# Minibinder variants against BshB2

The target was bacillithiol biosynthesis deacetylase BshB2, from Paenibacillaceae.

Target sequence: MSEKIVVVLPHPDDEAFGISGTLAKMIAEGAHVTYACLTLGEMGRGLGKPPIANRLTLPHIRKQELIQSCQAIGIQDLRMLGFLDKTIEFEPKEIVDAAIRSIIHEVKPTLVFTFFPGYSVHPDHDATGASVIRVLSELPEDQRPAAWCVGFAHNMVEDNGEPDIEIDISDFLVQKRNSIAAHATQFQVSEMFGNEDIHSDEVKQRFGKERFWSYKFV

Starting binder: GGISPAEVVKIIKESYDAALEALSKGELKKALKELRKFGRKLKKLYKATKDNPLLQKEVKYLRGQVKGMAEDFEEEIAEEEAEEENQ

Co-folded model of the target and the binder:
């Protein structure tokens, strides 16, 4: 399959917990993924345990972590858009939209992944998701990709119902674990998976599925 | 304070990029100089954004981060100079 997918997320590591297994699965099935990461997580508080970064070196290290995560997933087309962590909501909307629009028009994807606007815990996530939805809304319905969204807010299910998409990624748990582990300044993979066999029923129950909301355009 | 949010973000990006450029070239003392300049600009921006509490909160956060970066960088320079003196 020659499906073309665009992923638009603000920070290194955004792909790892909720999307990485799905992307690895789709790549194994022949999809091409372009990942547009808006920032390098410059203002992140994680520096590693024990620390492997300081606040000056962090963006360089997180760039390398993001590249390693993409390698673990099988993503060969990573775009780093050069926006600054914690500032997306303050950029003129047309600047953010134009950067995203350029990628969408170049790639012409059938599917886009992002955050559900208004239902994340970080303003960068909401601003990024809102920009994606604005850009996709510019397209005629017969040219518009599907948009699959992740939502983290406590009221997401109350307001929008349960996720309507569930992907079994049990065969891609190694890729997901390696994507998470790549972000060493932010996460310790042993704290998440412990000493459990990656293929155990316990790990499959906790991590073997990834869930999304399909965005309903008006 | 009538500074627009877009102008605040522009100033922040330019200042951060100047410090990072110096660091990428290995110009350690220049990177510290750029960080100190950035801190002074953030002090002014904090006052200029008093009528936009959400933006002012982020300016305050960034000012703390820049101070921490400058402190880390000062420590690194001092360690390198001490090692050179001991060789």
């Amino acid at each position: 399959m020659s499906e073309k997918i665009v992923v638009v997320l603000p920070h290194p590591d955004d792909e790892a917990f909720g999307i990485s297994g799905t992307l690895a699965k789709m790549i194994a099935e022949g999809a091409h993924v372009t990942y547009a990461c808006l920032t390098l997580g410059e203002m992140g508080r994680g520096l590693g345990k024990p620390p492997i970064a300081n606040r000056l070196t962090l963006p360089h290290i997180r760039k390398q972590e993001l590249i390693q995560s993409c390698q673990a997933i099988g993503i060969q087309d990573l775009r780093m858009l050069g926006f600054l962590d914690k500032t997306i909501e303050f950029e003129p909307k047309e600047i953010v939209d134009a950067a995203i629009r350029s990628i969408i028009h170049e790639v012409k994807p059938t599917l886009v992944f992002t955050f559900f606007p208004g239902y994340s815990v970080h303003p960068d996530h909401d601003a990024t998701g809102a920009s994606v939805i604005r850009v996709l809304s510019e397209l005629p319905e017969d040219q518009r990709p599907a948009a699959w969204c992740v939502g983290f807010a406590h009221n997401m299910v109350e307001d929008n119902g349960e996720p309507d998409i569930e992907i079994d990624i049990s065969d891609f748990l190694v890729q997901k674990r390696n994507s998470i582990a790549a972000h060493a300044t932010q996460f310790q993979v042993s704290e998440m998976f412990g000493n459990e066999d990656i293929h155990s029923d316990e790990v499959k129950q906790r991590f073997g599925k990834e869930r999304f909301w399909s965005y309903k355009f008006v | 304070g009538g500074i627009s949010p877009a102008e605040v973000v522009k100033i922040i990006k330019e200042s951060y990029d100047a410090a990072l450029e110096a660091l990428s070239k290995g110009e350690l003392k220049k990177a510290l100089k750029e960080l100190r300049k950035f801190g002074r600009k953030l002090k002014k921006l904090y006052k200029a954004t008093k009528d936009n509490p959400l933006l002012q909160k982020e300016v305050k956060y960034l000012r703390g981060q820049v101070k921490g970066m400058a402190e880390d960088f000062e420590e690194e320079i001092a360690e390198e100079e001490a090692e050179e003196e001991n060789q």

Every structure and binding outcome here came from prediction, not measurement.

## 1. G68->L

G68->L produced essentially unaltered predicted binding. In binder helix 3, G68 had made no steady target contact. The leucine lay against target R55, while binder Y61 lost its contact with that same arginine, so one contact may simply have replaced another. The parent was kept.

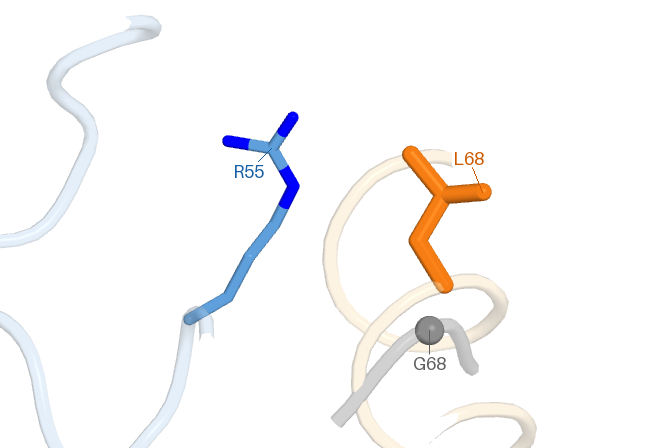
G68->L beside target R55, with the old residue in gray, the new one in orange and the target in blue. Only one of the repeated predictions is pictured each time, with dashes for its possible hydrogen bonds; some don't hold up in repeat predictions, and the text doesn't count them.

## 2. E58->R

The predicted binding change for E58->R was an increase. In binder helix 3, E58 had formed a salt bridge with target K86 and touched target F90. The arginine lay against both and hydrogen-bonded to the K86 backbone, so its reach and donor groups probably suited this site. Elsewhere, binder L23 and D72 gained contacts with target T57 and N54, respectively, while binder Y61 left target R45. This mutant became the parent.

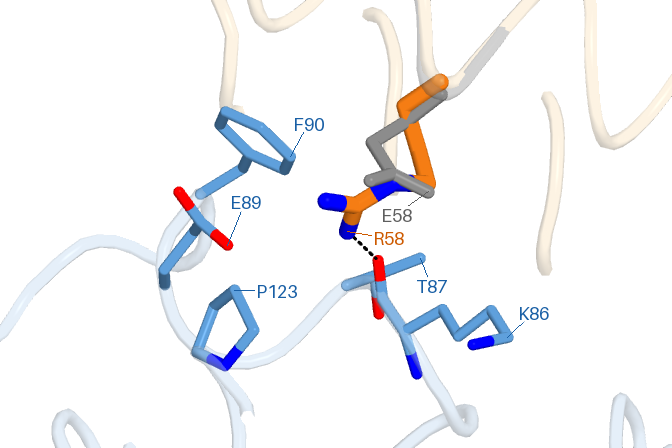
E58->R with target K86, T87, E89, F90 and P123.

## 3. F73->V

After F73->V, the binder showed a large gain in predicted affinity over the parent. Both side chains touched target L56 from helix 3. Binder Y61 gained contacts with target M43 and R45, and binder Q65 hydrogen-bonded to the M43 backbone, although binder L20, L23 and L35 lost contacts around target L56 and T57. The smaller residue may have let helix 3 settle more favorably against the target's M43 loop. The mutation was carried forward.

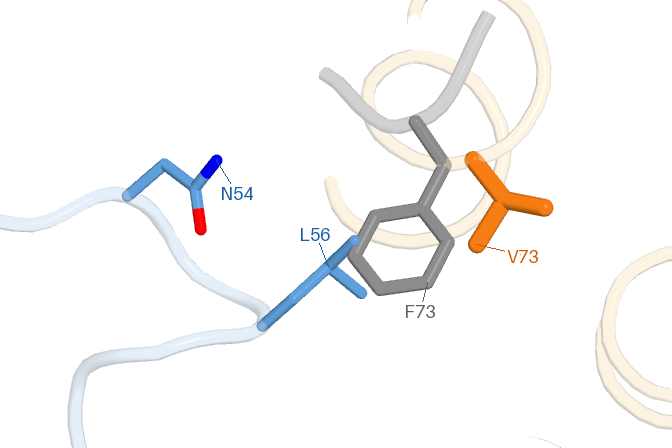
F73->V with target N54 and L56.

## 4. Y61->N

Y61->N sent predicted affinity sharply down. From helix 3, the tyrosine had contacted target M43, R45 and K86 and hydrogen-bonded to the M43 backbone. The mutant could not be placed reliably on the target, leaving its contacts unknown. Asparagine was probably too short to replace the ring and its hydroxyl. The parent stayed.

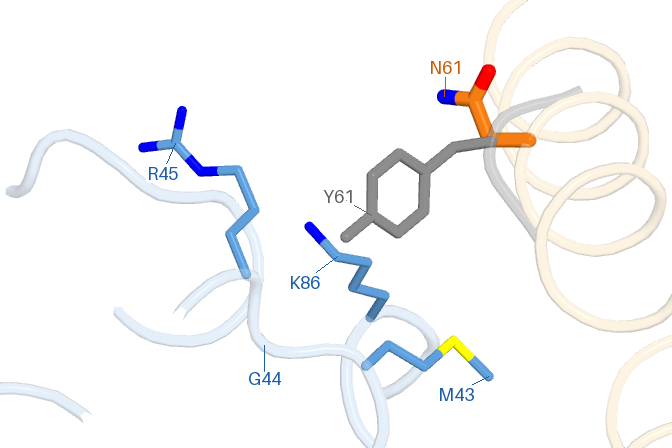
Y61->N with target M43, G44, R45 and K86.

## 5. R58->W

With R58->W, the binder was predicted to hold the target far more loosely. Tryptophan rested on target K86, T87 and F90, but lacked the arginine's hydrogen bond to the K86 backbone and the salt bridge it made with target E89 in this parent. Binder Q65 also traded its bonds to the backbone of target M43 and G44 for a bond to target R55. Aromatic bulk apparently could not replace the polar contacts, and R58 was retained.

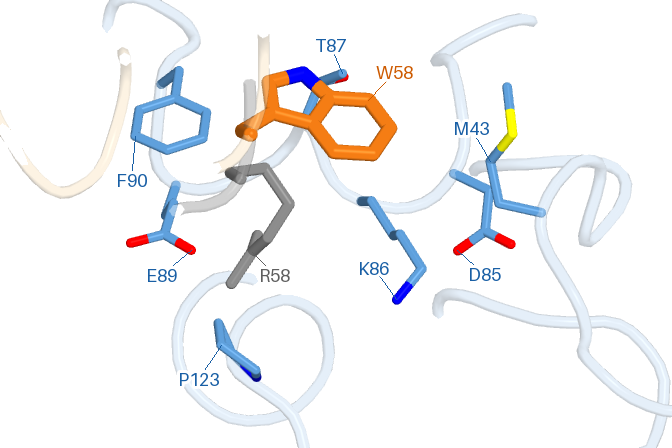
R58->W with target M43, D85, K86, T87, E89, F90 and P123.

## 6. V9->Y

What V9->Y produced was much weaker predicted binding. In binder helix 1, V9 had nestled against target T87, F90 and E91. No trustworthy arrangement of the mutant complex emerged, so crowding by the larger ring remained only a plausible explanation. The mutation was dropped.

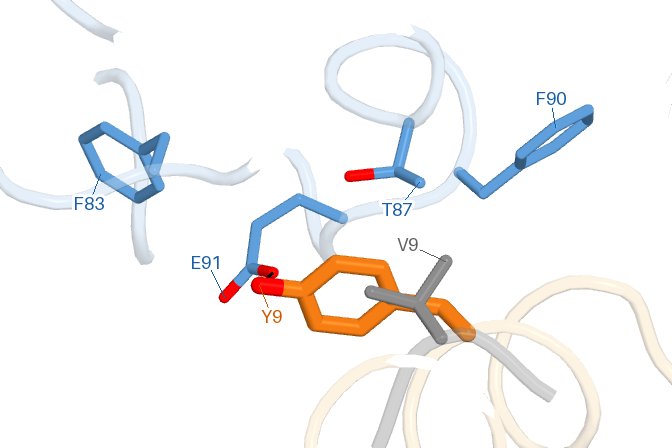
V9->Y with target F83, T87, F90 and E91.

## 7. L55->W

The computed binding change for L55->W was negligible. Leucine and tryptophan both met target F90 from binder helix 3. New contacts from binder V8 to target F90 and from binder R58 to target P123 brought no evident benefit. The position seemed to tolerate bulk without rewarding it, and the parent was kept.

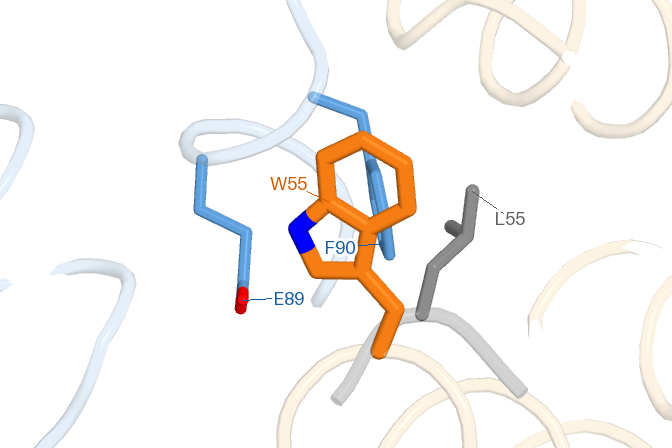
L55->W with target E89 and F90.

## 8. L54->R

After L54->R, the binder gained predicted affinity over the parent. In binder helix 3, L54 had only grazed target F90, whereas the arginine formed a salt bridge with target E89. Pairing a little-used position with a nearby acid probably accounted for the gain. This mutant became the parent.

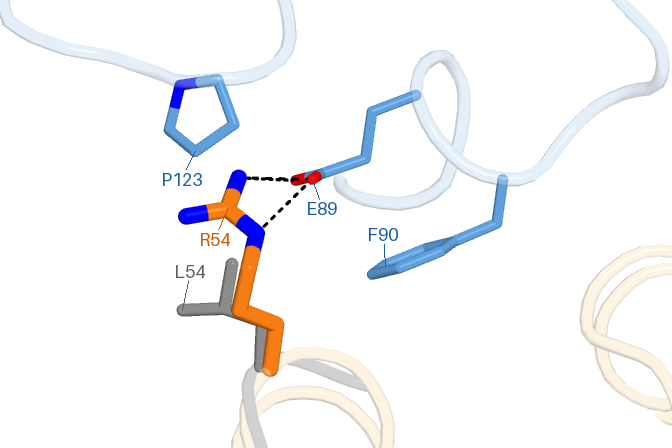
L54->R with target E89, F90 and P123.

## 9. R58->W

R58->W, now on the parent carrying R54, took predicted affinity steeply down. Tryptophan again touched target K86, T87 and F90 at the cost of the K86 backbone bond and the E89 salt bridge. Binder K13 gained a bond to the target G82 backbone but left target L84 and E91, and binder Q65 lost its bond to target M43. The added arginine at 54 apparently could not stand in for R58, which was retained.

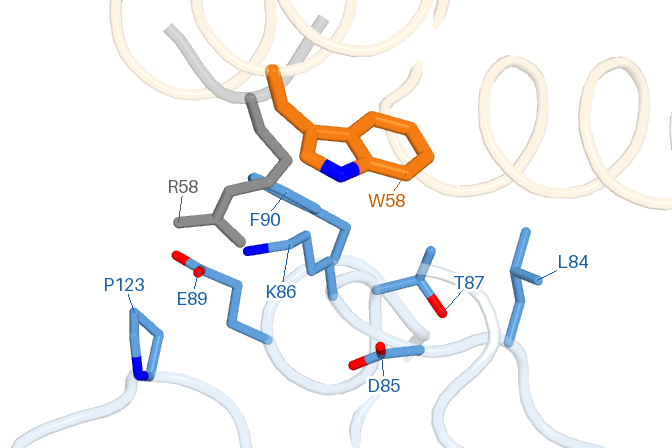
R58->W with target L84, D85, K86, T87, E89, F90 and P123.

## 10. M69->E

With M69->E, the binder was modelled as binding far more loosely. The helix 3 methionine had lain across target M43, R55 and L56. Glutamate kept the latter contacts and hydrogen-bonded to the R55 backbone, but no longer touched M43. Binder D72 meanwhile lost its own bond to that backbone and its contact with target N54. Placing a charge among nonpolar side chains probably cost more than the new bond returned. The parent stayed.

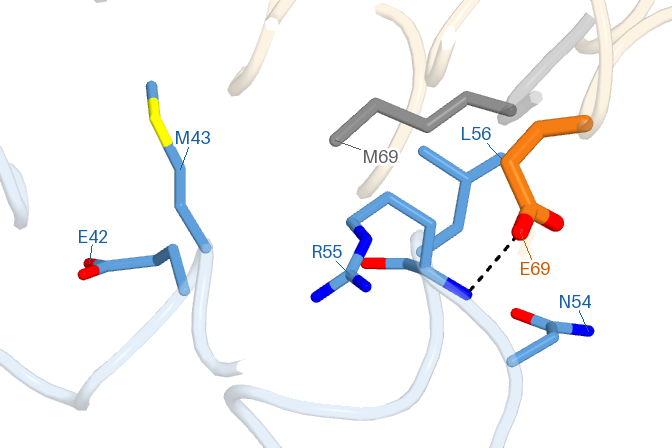
M69->E with target E42, M43, N54, R55 and L56.

## 11. D72->T

After D72->T, the binder lost predicted affinity relative to the parent. The helix 3 aspartate had touched target N54 and L56 and held target R55 by a salt bridge and a backbone hydrogen bond. Threonine kept only the L56 contact. Binder Q65 also lost its bonds to target M43 and G44, and binder M69 left M43, suggesting that the acid helped position the helix. The mutation was dropped.

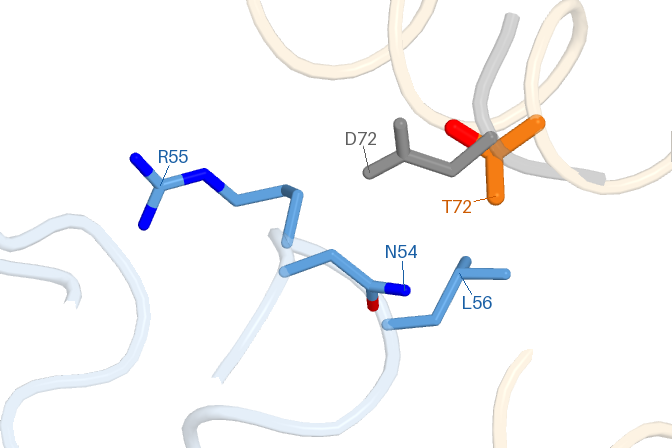
D72->T with target N54, R55 and L56.

## 12. L62->D

For L62->D, predicted affinity went far down. The helix 3 leucine had pressed against target M43, which aspartate scarcely reached. Helix 1 contacts changed too, with binder V9 and K13 both leaving target E91. A short, charged side chain was probably a poor partner for the nonpolar methionine. The parent was kept.

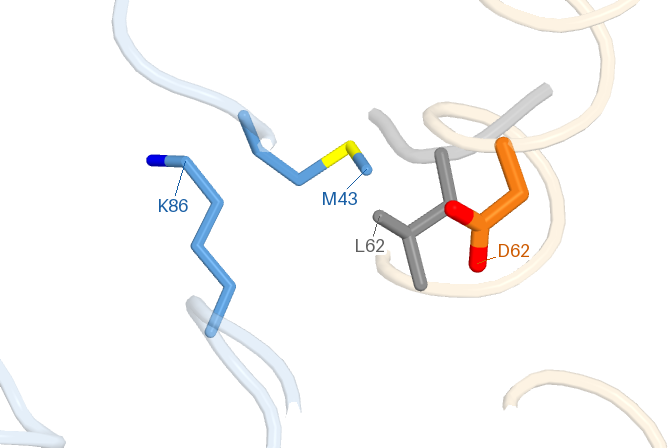
L62->D with target M43 and K86.

## 13. G68->Y

G68->Y produced weaker predicted binding. Tyrosine leaned on target R55, which glycine had only brushed in this parent. However, binder Q65 lost its bonds to the backbone of target M43 and G44, and binder M69 left target L56. As with leucine earlier, reaching R55 from here seemed to cost contacts elsewhere. G68 was retained.

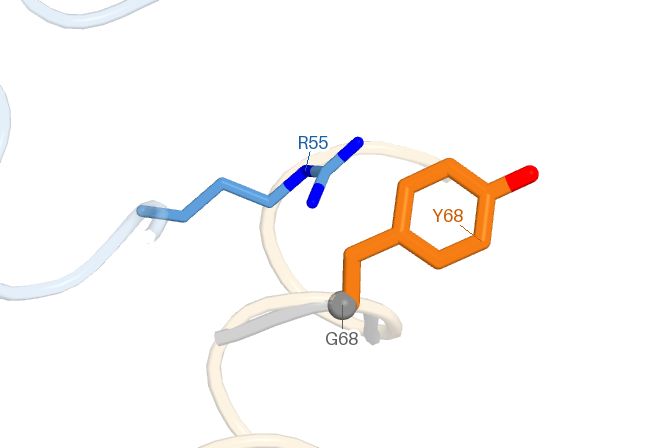
G68->Y with target R55.

## 14. D72->M

The predicted binding change for D72->M was a large decrease. Methionine still touched target N54 and L56, but lost the salt bridge and backbone bond to target R55. Binder Q65 and M69 shed the same contacts as in the threonine mutant. Both results pointed to a need for the carboxylate, although the contacts did not explain why methionine fared worse. The parent stayed.

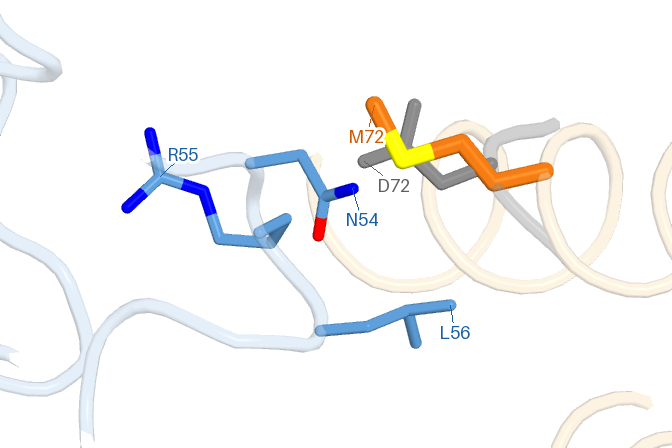
D72->M with target N54, R55 and L56.

## 15. L23->Y

With L23->Y, the binder was predicted to hold the target more tightly. The helix 1 leucine had touched target L56, while tyrosine covered both L56 and T57. The broader coverage probably outweighed the loss of contact between binder D72 and target L56. The mutation was carried forward.

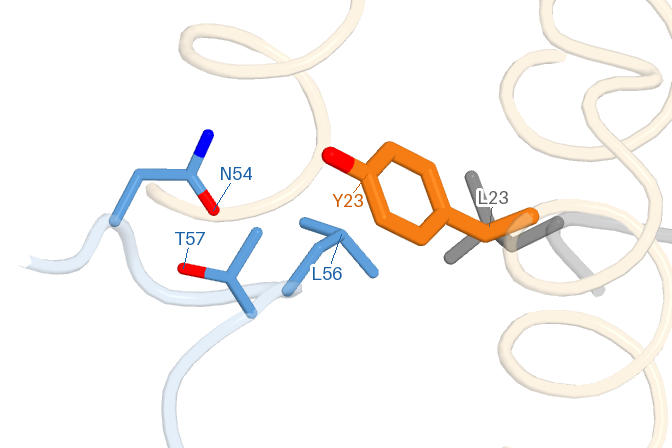
L23->Y with target N54, L56 and T57.

## The best design and what the target favored

The best design carried L23->Y, L54->R, E58->R and F73->V. Its interface was modelled with confidence, and its predicted binding was far better than that of the starting binder.

Final binder: GGISPAEVVKIIKESYDAALEAYSKGELKKALKELRKFGRKLKKLYKATKDNPRLQKRVKYLRGQVKGMAEDVEEEIAEEEAEEENQ

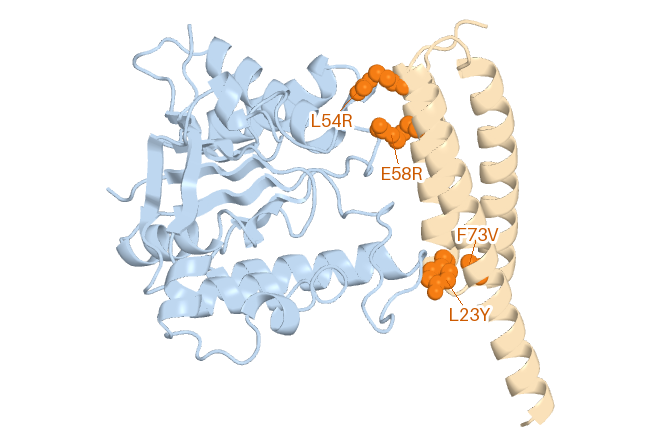
The whole final complex, with the target in pale blue, the binder in pale orange and side chains that differ from the start as orange spheres.

Along the target's K86 to E91 stretch, the predictions favored arginines at binder positions 54 and 58, both paired with target E89 and the latter also bonded to the K86 backbone. Compact, nonpolar V9 suited the binder's contact with target T87, F90 and E91.

Around target M43, they favored aromatic Y61 and nonpolar L62 and M69 on the binder, with Y61 and Q65 hydrogen-bonding to the target backbone. At target N54 to T57, they favored aspartate at binder position 72 to hold R55, a small hydrophobic residue at 73 and tyrosine at 23.

The predictions argued against acids at binder positions 62 and 69, uncharged replacements at 72, a short polar residue at 61, and large aromatics at 9, 58, 68 and 73. Extra bulk at 55 offered no predicted gain.